Side-chain replacements in a nanobody against Isthmin-1

The target is Isthmin-1 (ism1) from the zebrafish, Danio rerio.

Target sequence: LFGVDTDSCERWMNCKSEFLKKYMSKVATDLPSCPCFYPTEVAYSTADVHDANTKRNFRWKDASGPKEKLEIYKPTARYCIRSMLTLESTTLAAQHCCYDDSMKLITRGKGAGTPNLISTEFSADLHYKVDILPWIICKGDWSRYNHARPPNNGQKCAENPQDE

Starting nanobody, numbered sequentially rather than by an antibody scheme: EVQLVESGGGVVQPGGSLRLSCAASGFTFSSYAMSWVRQAPGKGPEWVSVISESGSYTLYADSVKGRFTISRDNSKNTLYLQMNSLRPEDTALYYCTKEISQQWYDMKFDYSSQGTLVTVSS

Structure prediction before any mutation:
Amino acid sequence: LFGVDTDSCERWMNCKSEFLKKYMSKVATDLPSCPCFYPTEVAYSTADVHDANTKRNFRWKDASGPKEKLEIYKPTARYCIRSMLTLESTTLAAQHCCYDDSMKLITRGKGAGTPNLISTEFSADLHYKVDILPWIICKGDWSRYNHARPPNNGQKCAENPQDE
Amino acid sequence: EVQLVESGGGVVQPGGSLRLSCAASGFTFSSYAMSWVRQAPGKGPEWVSVISESGSYTLYADSVKGRFTISRDNSKNTLYLQMNSLRPEDTALYYCTKEISQQWYDMKFDYSSQGTLVTVSS
């Protein structure tokens, strides 16, 4: 095939501003790594978890409710959490971690969490435009979408699922 | 109809201060994050700052961090930019906008306002 055929997902992936490039590098240092096991306290309140890499504590909230539409966006995940913004935050981002039925972090595949470049605490509308719309444009192709996103497995949790 | 009207621009010497205002109407102001964008002569748009819907969170471009302060008053539907320690490179037409996703992805800006001119010269 020799004709030029523009993939809308690929066009979006290549449409990155200088601002976004710099912002992404700040997010990498600002966000905590995902805990390797679901912190069950979040089912009832929020959880305070120390992150060794950033040497900071982060507060986490549940992200598993119906508004999250996990059946669409994270179909193999049972539970998800998001980090909360703090006054110490240097970006608008929120870490996003998803877990299987055994409460183990999903590190690859359809159910793996996807860090939010814009926390819903900051703006639900901007979060949709910056984080969700690109996933829709990519027709749920998590591998291409996640390639452009910050990592979340800085604790090097065990590969999960082992067989995709 | 969405309307955003900027004001407070003018001519100031380096090191000076200005306070910009943006009056909003035609939409639910408190439901949108708001931002300031500037465009210097002969250059493309540059994002300056953004503030959350409630005003609780802000972010600044590196070029203005520590010198500029964004704020909002949702009861008056007004966005502000306090600019201190102004430099000649801050000279630009300044716009407020409720649509900032474009600058994240190098998409074309579509402003509905005229902006307010800030000139910093000795």

Every structure and binding outcome we discuss is predicted, and none has been measured.

Our first mutant carries E53H. The starting nanobody cannot be placed reliably on the target, so we cannot say what its E53 touches. With histidine there, computed binding goes down. The mutant has no reliable placement either, which leaves us without contacts to explain the result. The start remains the running best.

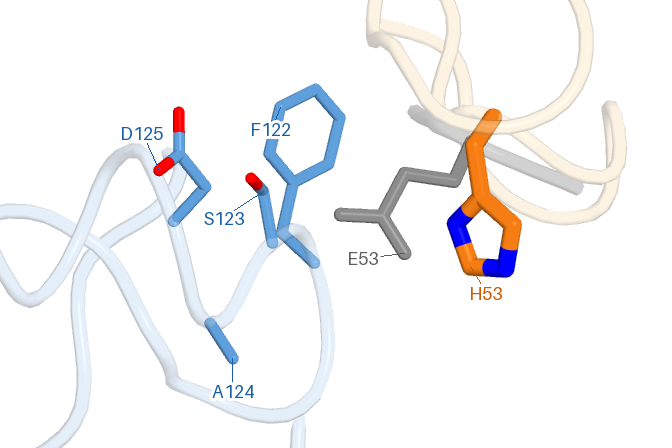
Binder replacement E53H with target residues F122, S123, A124 and D125, showing the old side chain in gray, the new one in orange and the target's residues in blue. Each close-up shows one of several predicted models, with close polar atoms joined by dashes; the text counts only contacts that most of the models share.

Next comes V50A/E53N, which trims a valine and exchanges the same glutamate for a neutral amide. Neither old residue has contacts we can trust. Predicted binding is reduced. The position of the nanobody is still uncertain, so we have no structural explanation, and neither replacement is kept.

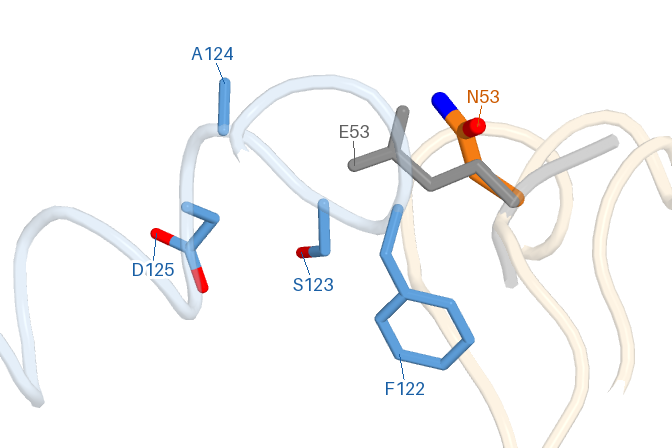
Binder replacement E53N, shown with target residues F122, S123, A124 and D125.

With A33K/S101D, two small binder residues, again without known partners, become charged ones. The pair is predicted to weaken binding. No dependable complex emerges to show whether one charge or both are responsible, and we stay with the start.

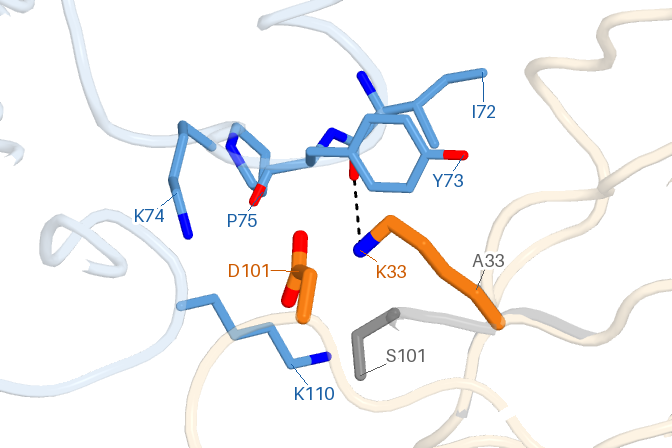
S101D and A33K with target residues I72, Y73, K74, P75 and K110, the old binder laid onto the new pose.

Now take L59Y/W104F, which puts a tyrosine just after the nanobody's second binding loop and a smaller aromatic ring in its third. What L59 and W104 touch in the start is unknown. Predicted affinity is higher, and this mutant becomes the running best.

We also have an interface to read. Binder Y59 lies against target F19, Y23, T90, T91 and L92. Binder F104 nestles among target F19, L20, Y23, I118 and V130, while its backbone hydrogen bonds to target S17. This largely helical, hydrophobic patch plausibly suits a phenyl ring better than a bulkier indole, although the two replacements arrive together and we cannot divide the credit.

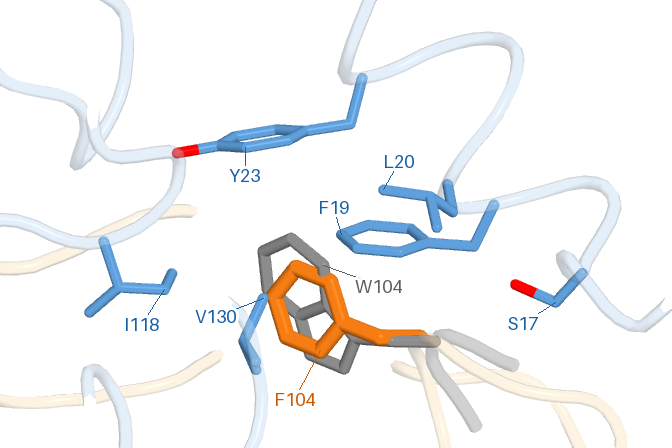
Binder replacement W104F among target residues S17, F19, L20, Y23, I118 and V130.

On that background we try A33Y/Y57I. Binder A33 rests against target F122, and binder Y57 against both L85 and F122. Computed binding goes down sharply. The nanobody no longer has a dependable placement. A tyrosine may not fit where a methyl group meets F122, or a branched isoleucine may be a poor substitute for a flat ring. Both replacements are dropped.

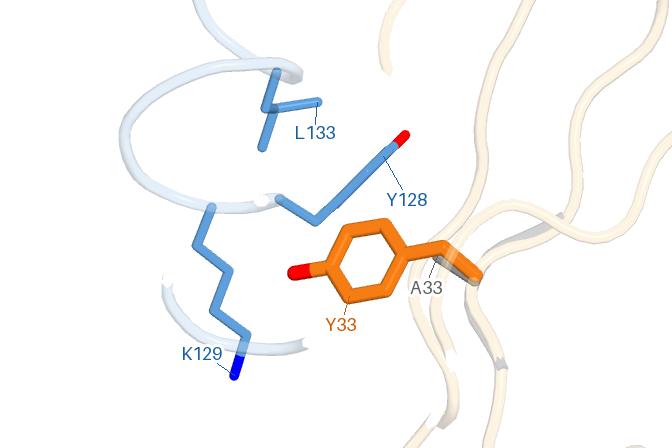
A33Y with target residues Y128, K129 and L133, the old binder superimposed on the new pose.

S52M lengthens another small binder residue that sits against target F122. Predicted binding is greatly reduced, and again the complex becomes uncertain. Because this replacement stands alone, we can assign the loss to position 52. The likely reason is that the space beside F122 holds a serine but has no room for methionine. The running best keeps S52.

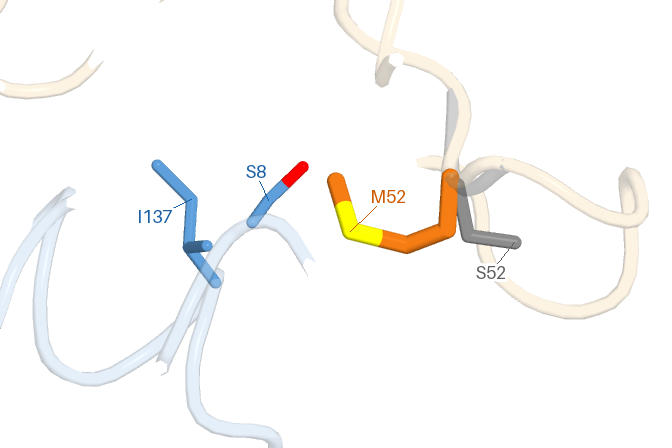
S52M with target residues S8 and I137, the old binder laid onto the new pose.

Consider V50A/M107D. Binder V50 also contacts target F122, while binder M107 has no consistent partner on the target. Computed binding goes up by a large margin, and both replacements join the running best.

The new A50 only grazes F122. D107 lies against target S17 and hydrogen bonds to the backbone of E18, despite the nearby negative charge of that glutamate. Elsewhere, binder W47 meets target L92, binder Y57 hydrogen bonds to target E121, and binder Y105 to the backbone of target K129. In exchange, binder Y59 leaves target F19, Y105 stops packing against target C15, and F104 gives up its backbone-to-backbone bond with S17.

Aspartate is well suited to accepting hydrogen bonds from the exposed backbone at the start of a helix, which may be its role here. Alanine may also let the nanobody settle differently around F122. We saw V50A in a losing pair earlier, on another background, so its own contribution remains open.

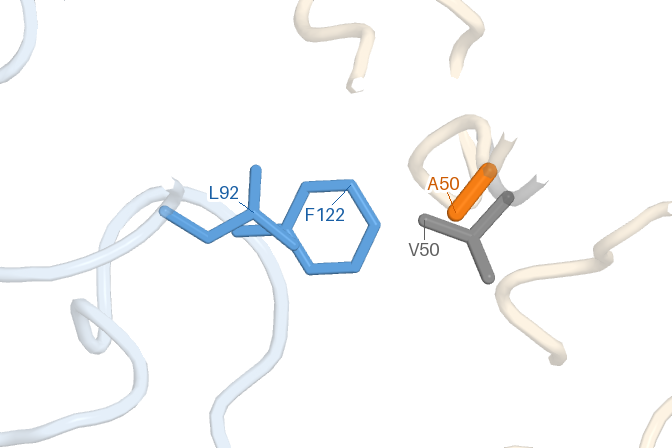
Binder replacement V50A beside target residues L92 and F122.

The next mutant is E53N/Y57R. Binder E53 only brushes target S123, whereas Y57 lies against target L85, E121 and F122 and hydrogen bonds to E121. Predicted affinity is far lower, so the running best stands. You might expect arginine to pair with E121, but no trustworthy complex forms. Losing the well-connected tyrosine seems the likelier cause, though E53N may contribute.

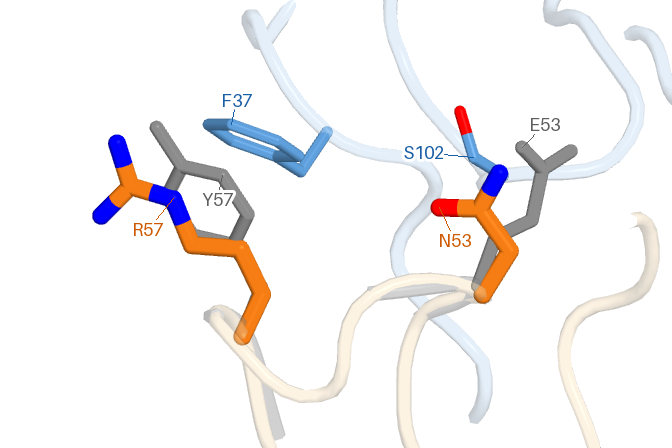
Y57R and E53N with target residues F37 and S102, the old binder overlaid on the new pose.

I51W places a large ring at a binder position that scarcely reaches target F122. This is predicted to impair binding, and we keep isoleucine. The tryptophan hardly touches F122 either, but its neighbours shift. Binder A50 now packs against F122, and binder E53 hydrogen bonds to the F122 backbone and to S123. Meanwhile, Y57 loses its hydrogen bond to E121 and its packing against E121 and F122. The added bulk probably rearranges the loop, and the new contacts seem not to repay what Y57 gives up.

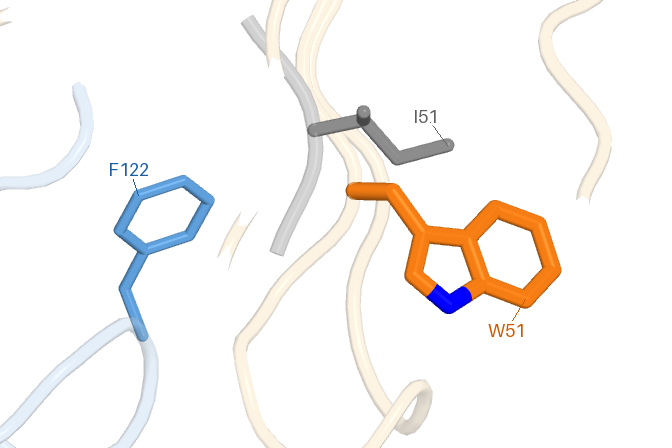
Binder replacement I51W with target residue F122.

We return to the third loop with E99D/Q103F. Binder E99 makes only glancing contact with target K129, and Q103 hydrogen bonds through its backbone to target S17. Predicted binding is improved, giving us a new running best. D99 forms a salt bridge with K129, and F103 leans on target F19. Binder A50 also closes on F122, while D107 adds a hydrogen bond to S17 and contact with E18. The shorter acid may present its charge better, and the ring may extend the hydrophobic cover over F19. Either or both could account for the gain.

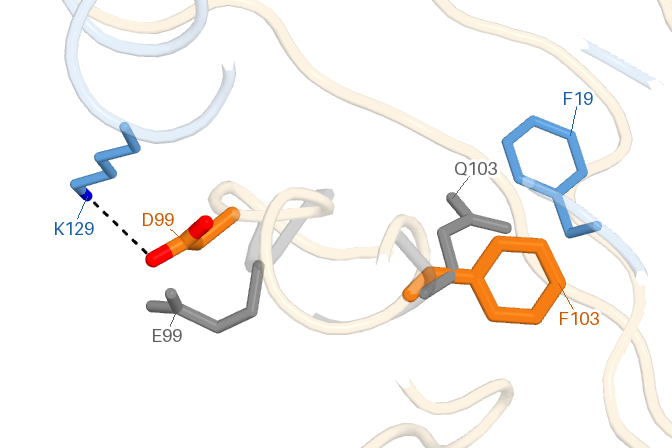
Binder replacements Q103F and E99D with target residues F19 and K129.

Y57N/Y105D exchanges two binder tyrosines for smaller polar residues. Y57 still contacts target L85, E121 and F122, with its hydrogen bond to E121, while Y105 at this stage just skims target W12, C15 and S17. Predicted affinity is lower, and both tyrosines stay. N57 reaches L85 and F122 but misses E121, and D105 only grazes target C15, K16 and S17. Binder F104 gains target L20, but D107 loses its hydrogen bond to S17. The lost hydrogen bonds offer a plausible reason, although we cannot separate the two replacements.

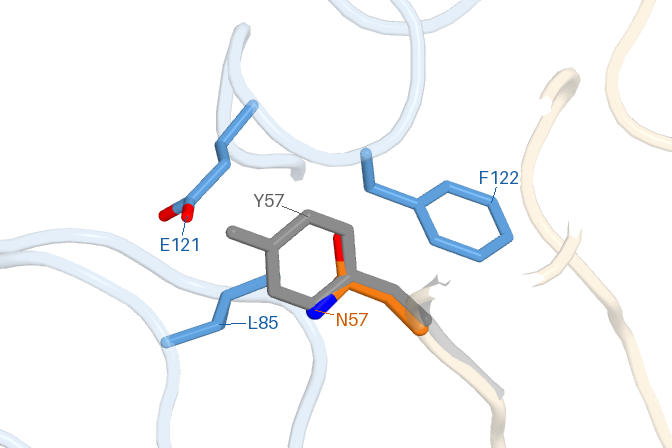
Binder replacement Y57N with target residues L85, E121 and F122.

In S101F, a binder serine that rests on target K129 becomes a phenylalanine. Predicted binding is essentially unchanged, so serine is retained. The ring rests on K129 too, but the D99 salt bridge disappears, as does the packing of A50 against target F122 and of D107 against target E18. Perhaps the larger surface offsets those losses, or perhaps those contacts are worth little.

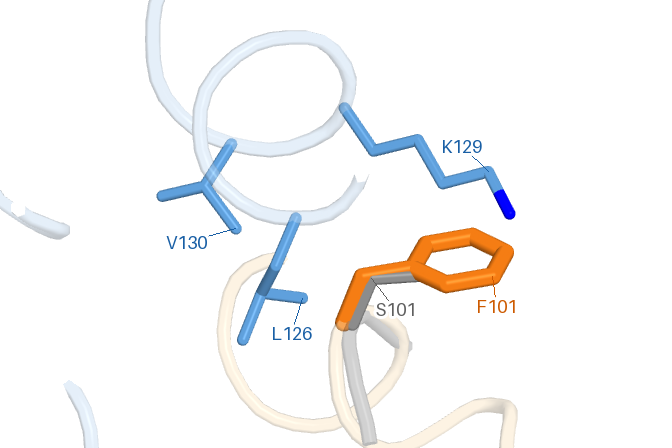
Binder replacement S101F near target residues L126, K129 and V130.

S52Y/D99E alters the binder serine that meets target F122 and the aspartate that pairs with target K129. Computed binding goes down steeply, and neither replacement is carried forward. There is no reliable complex to inspect. Still, earlier mutants dock with glutamate at 99, whereas methionine at 52 is enough to unsettle the complex, so crowding at position 52 is the stronger suspect.

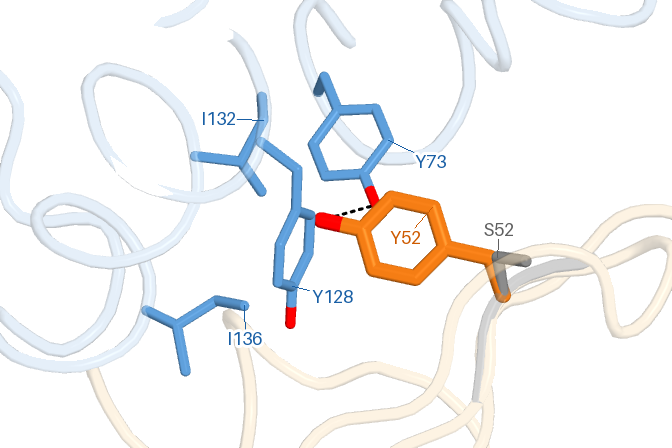
S52Y with target residues Y73, Y128, I132 and I136, the old binder laid onto the new pose.

Now we look at F103V/D107Q. Binder F103 lies on target F19, and D107 touches target S17 and E18, hydrogen bonding to S17 and to the backbone of E18 and F19. The pair is predicted to weaken binding slightly, and the running best holds. V103 still reaches F19 and makes a backbone hydrogen bond to S17, but Q107 merely brushes target C15. Binder F104 and Y105 pick up target L20, and D99 adds packing against K129. These gains may cushion the loss of the aspartate's hydrogen bonds.

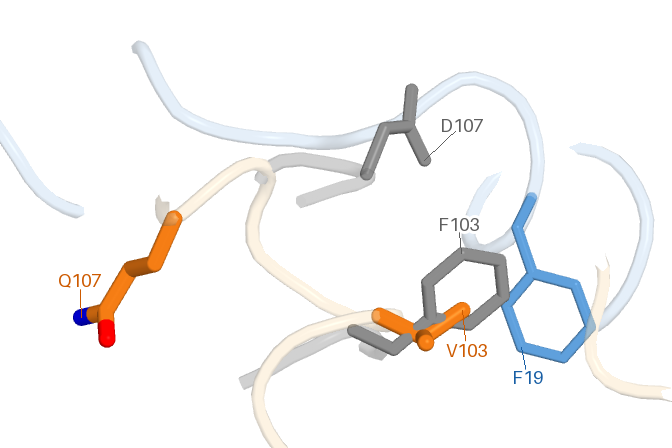
D107Q and F103V with target residue F19, the old binder superimposed on the new pose.

The best design overall is therefore the start with V50A/L59Y/E99D/Q103F/W104F/M107D. Its predicted affinity is far higher than that of the start, and its interface is modelled with confidence.

Its sequence is: EVQLVESGGGVVQPGGSLRLSCAASGFTFSSYAMSWVRQAPGKGPEWVSAISESGSYTYYADSVKGRFTISRDNSKNTLYLQMNSLRPEDTALYYCTKDISQFFYDDKFDYSSQGTLVTVSS

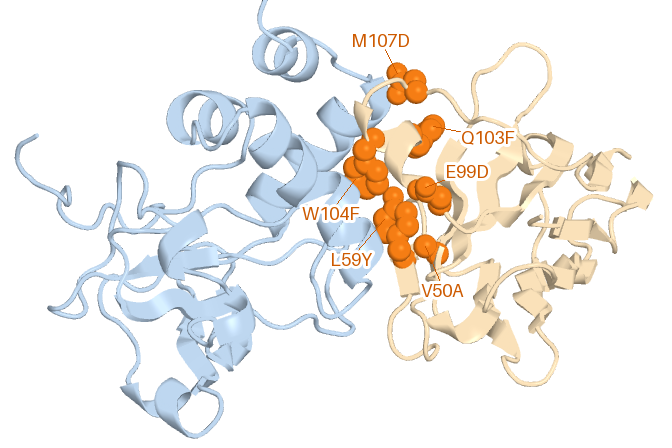
The whole final complex, with the target in pale blue, the binder in pale orange and the side chains that differ from the start as orange spheres.

So what does this target want from a binder? Around target F122, the predictions favor small side chains, namely binder A33, A50 and S52, with the clearest evidence at 52. Beside them they favor tyrosine at 57, which can cover target L85 and F122 while hydrogen bonding to E121. On the neighbouring hydrophobic surface they favor aromatic rings: binder F104 among target F19, Y23, I118 and V130, F103 on F19, W47 on F19 and L92, and Y59 on L92. Binder I100 adds a nonpolar contact with target L126.

At the polar sites, the favored design uses aspartates. Binder D107 meets target S17 and the backbone of E18 and F19, D99 pairs with target K129, and the unvaried D62 pairs with target K26. Since every retained replacement arrives in a pair, these preferences are best read as combinations.

The predictions argue against bulk at binder positions 51 and 52, and probably 33, and against giving up Y57, although that is only tested alongside other changes. A larger side chain at 101 brings no computed benefit. They favor a binder that leaves room for target F122, covers the patch around F19 with rings, and offers short acidic side chains to the nearby lysines and backbone.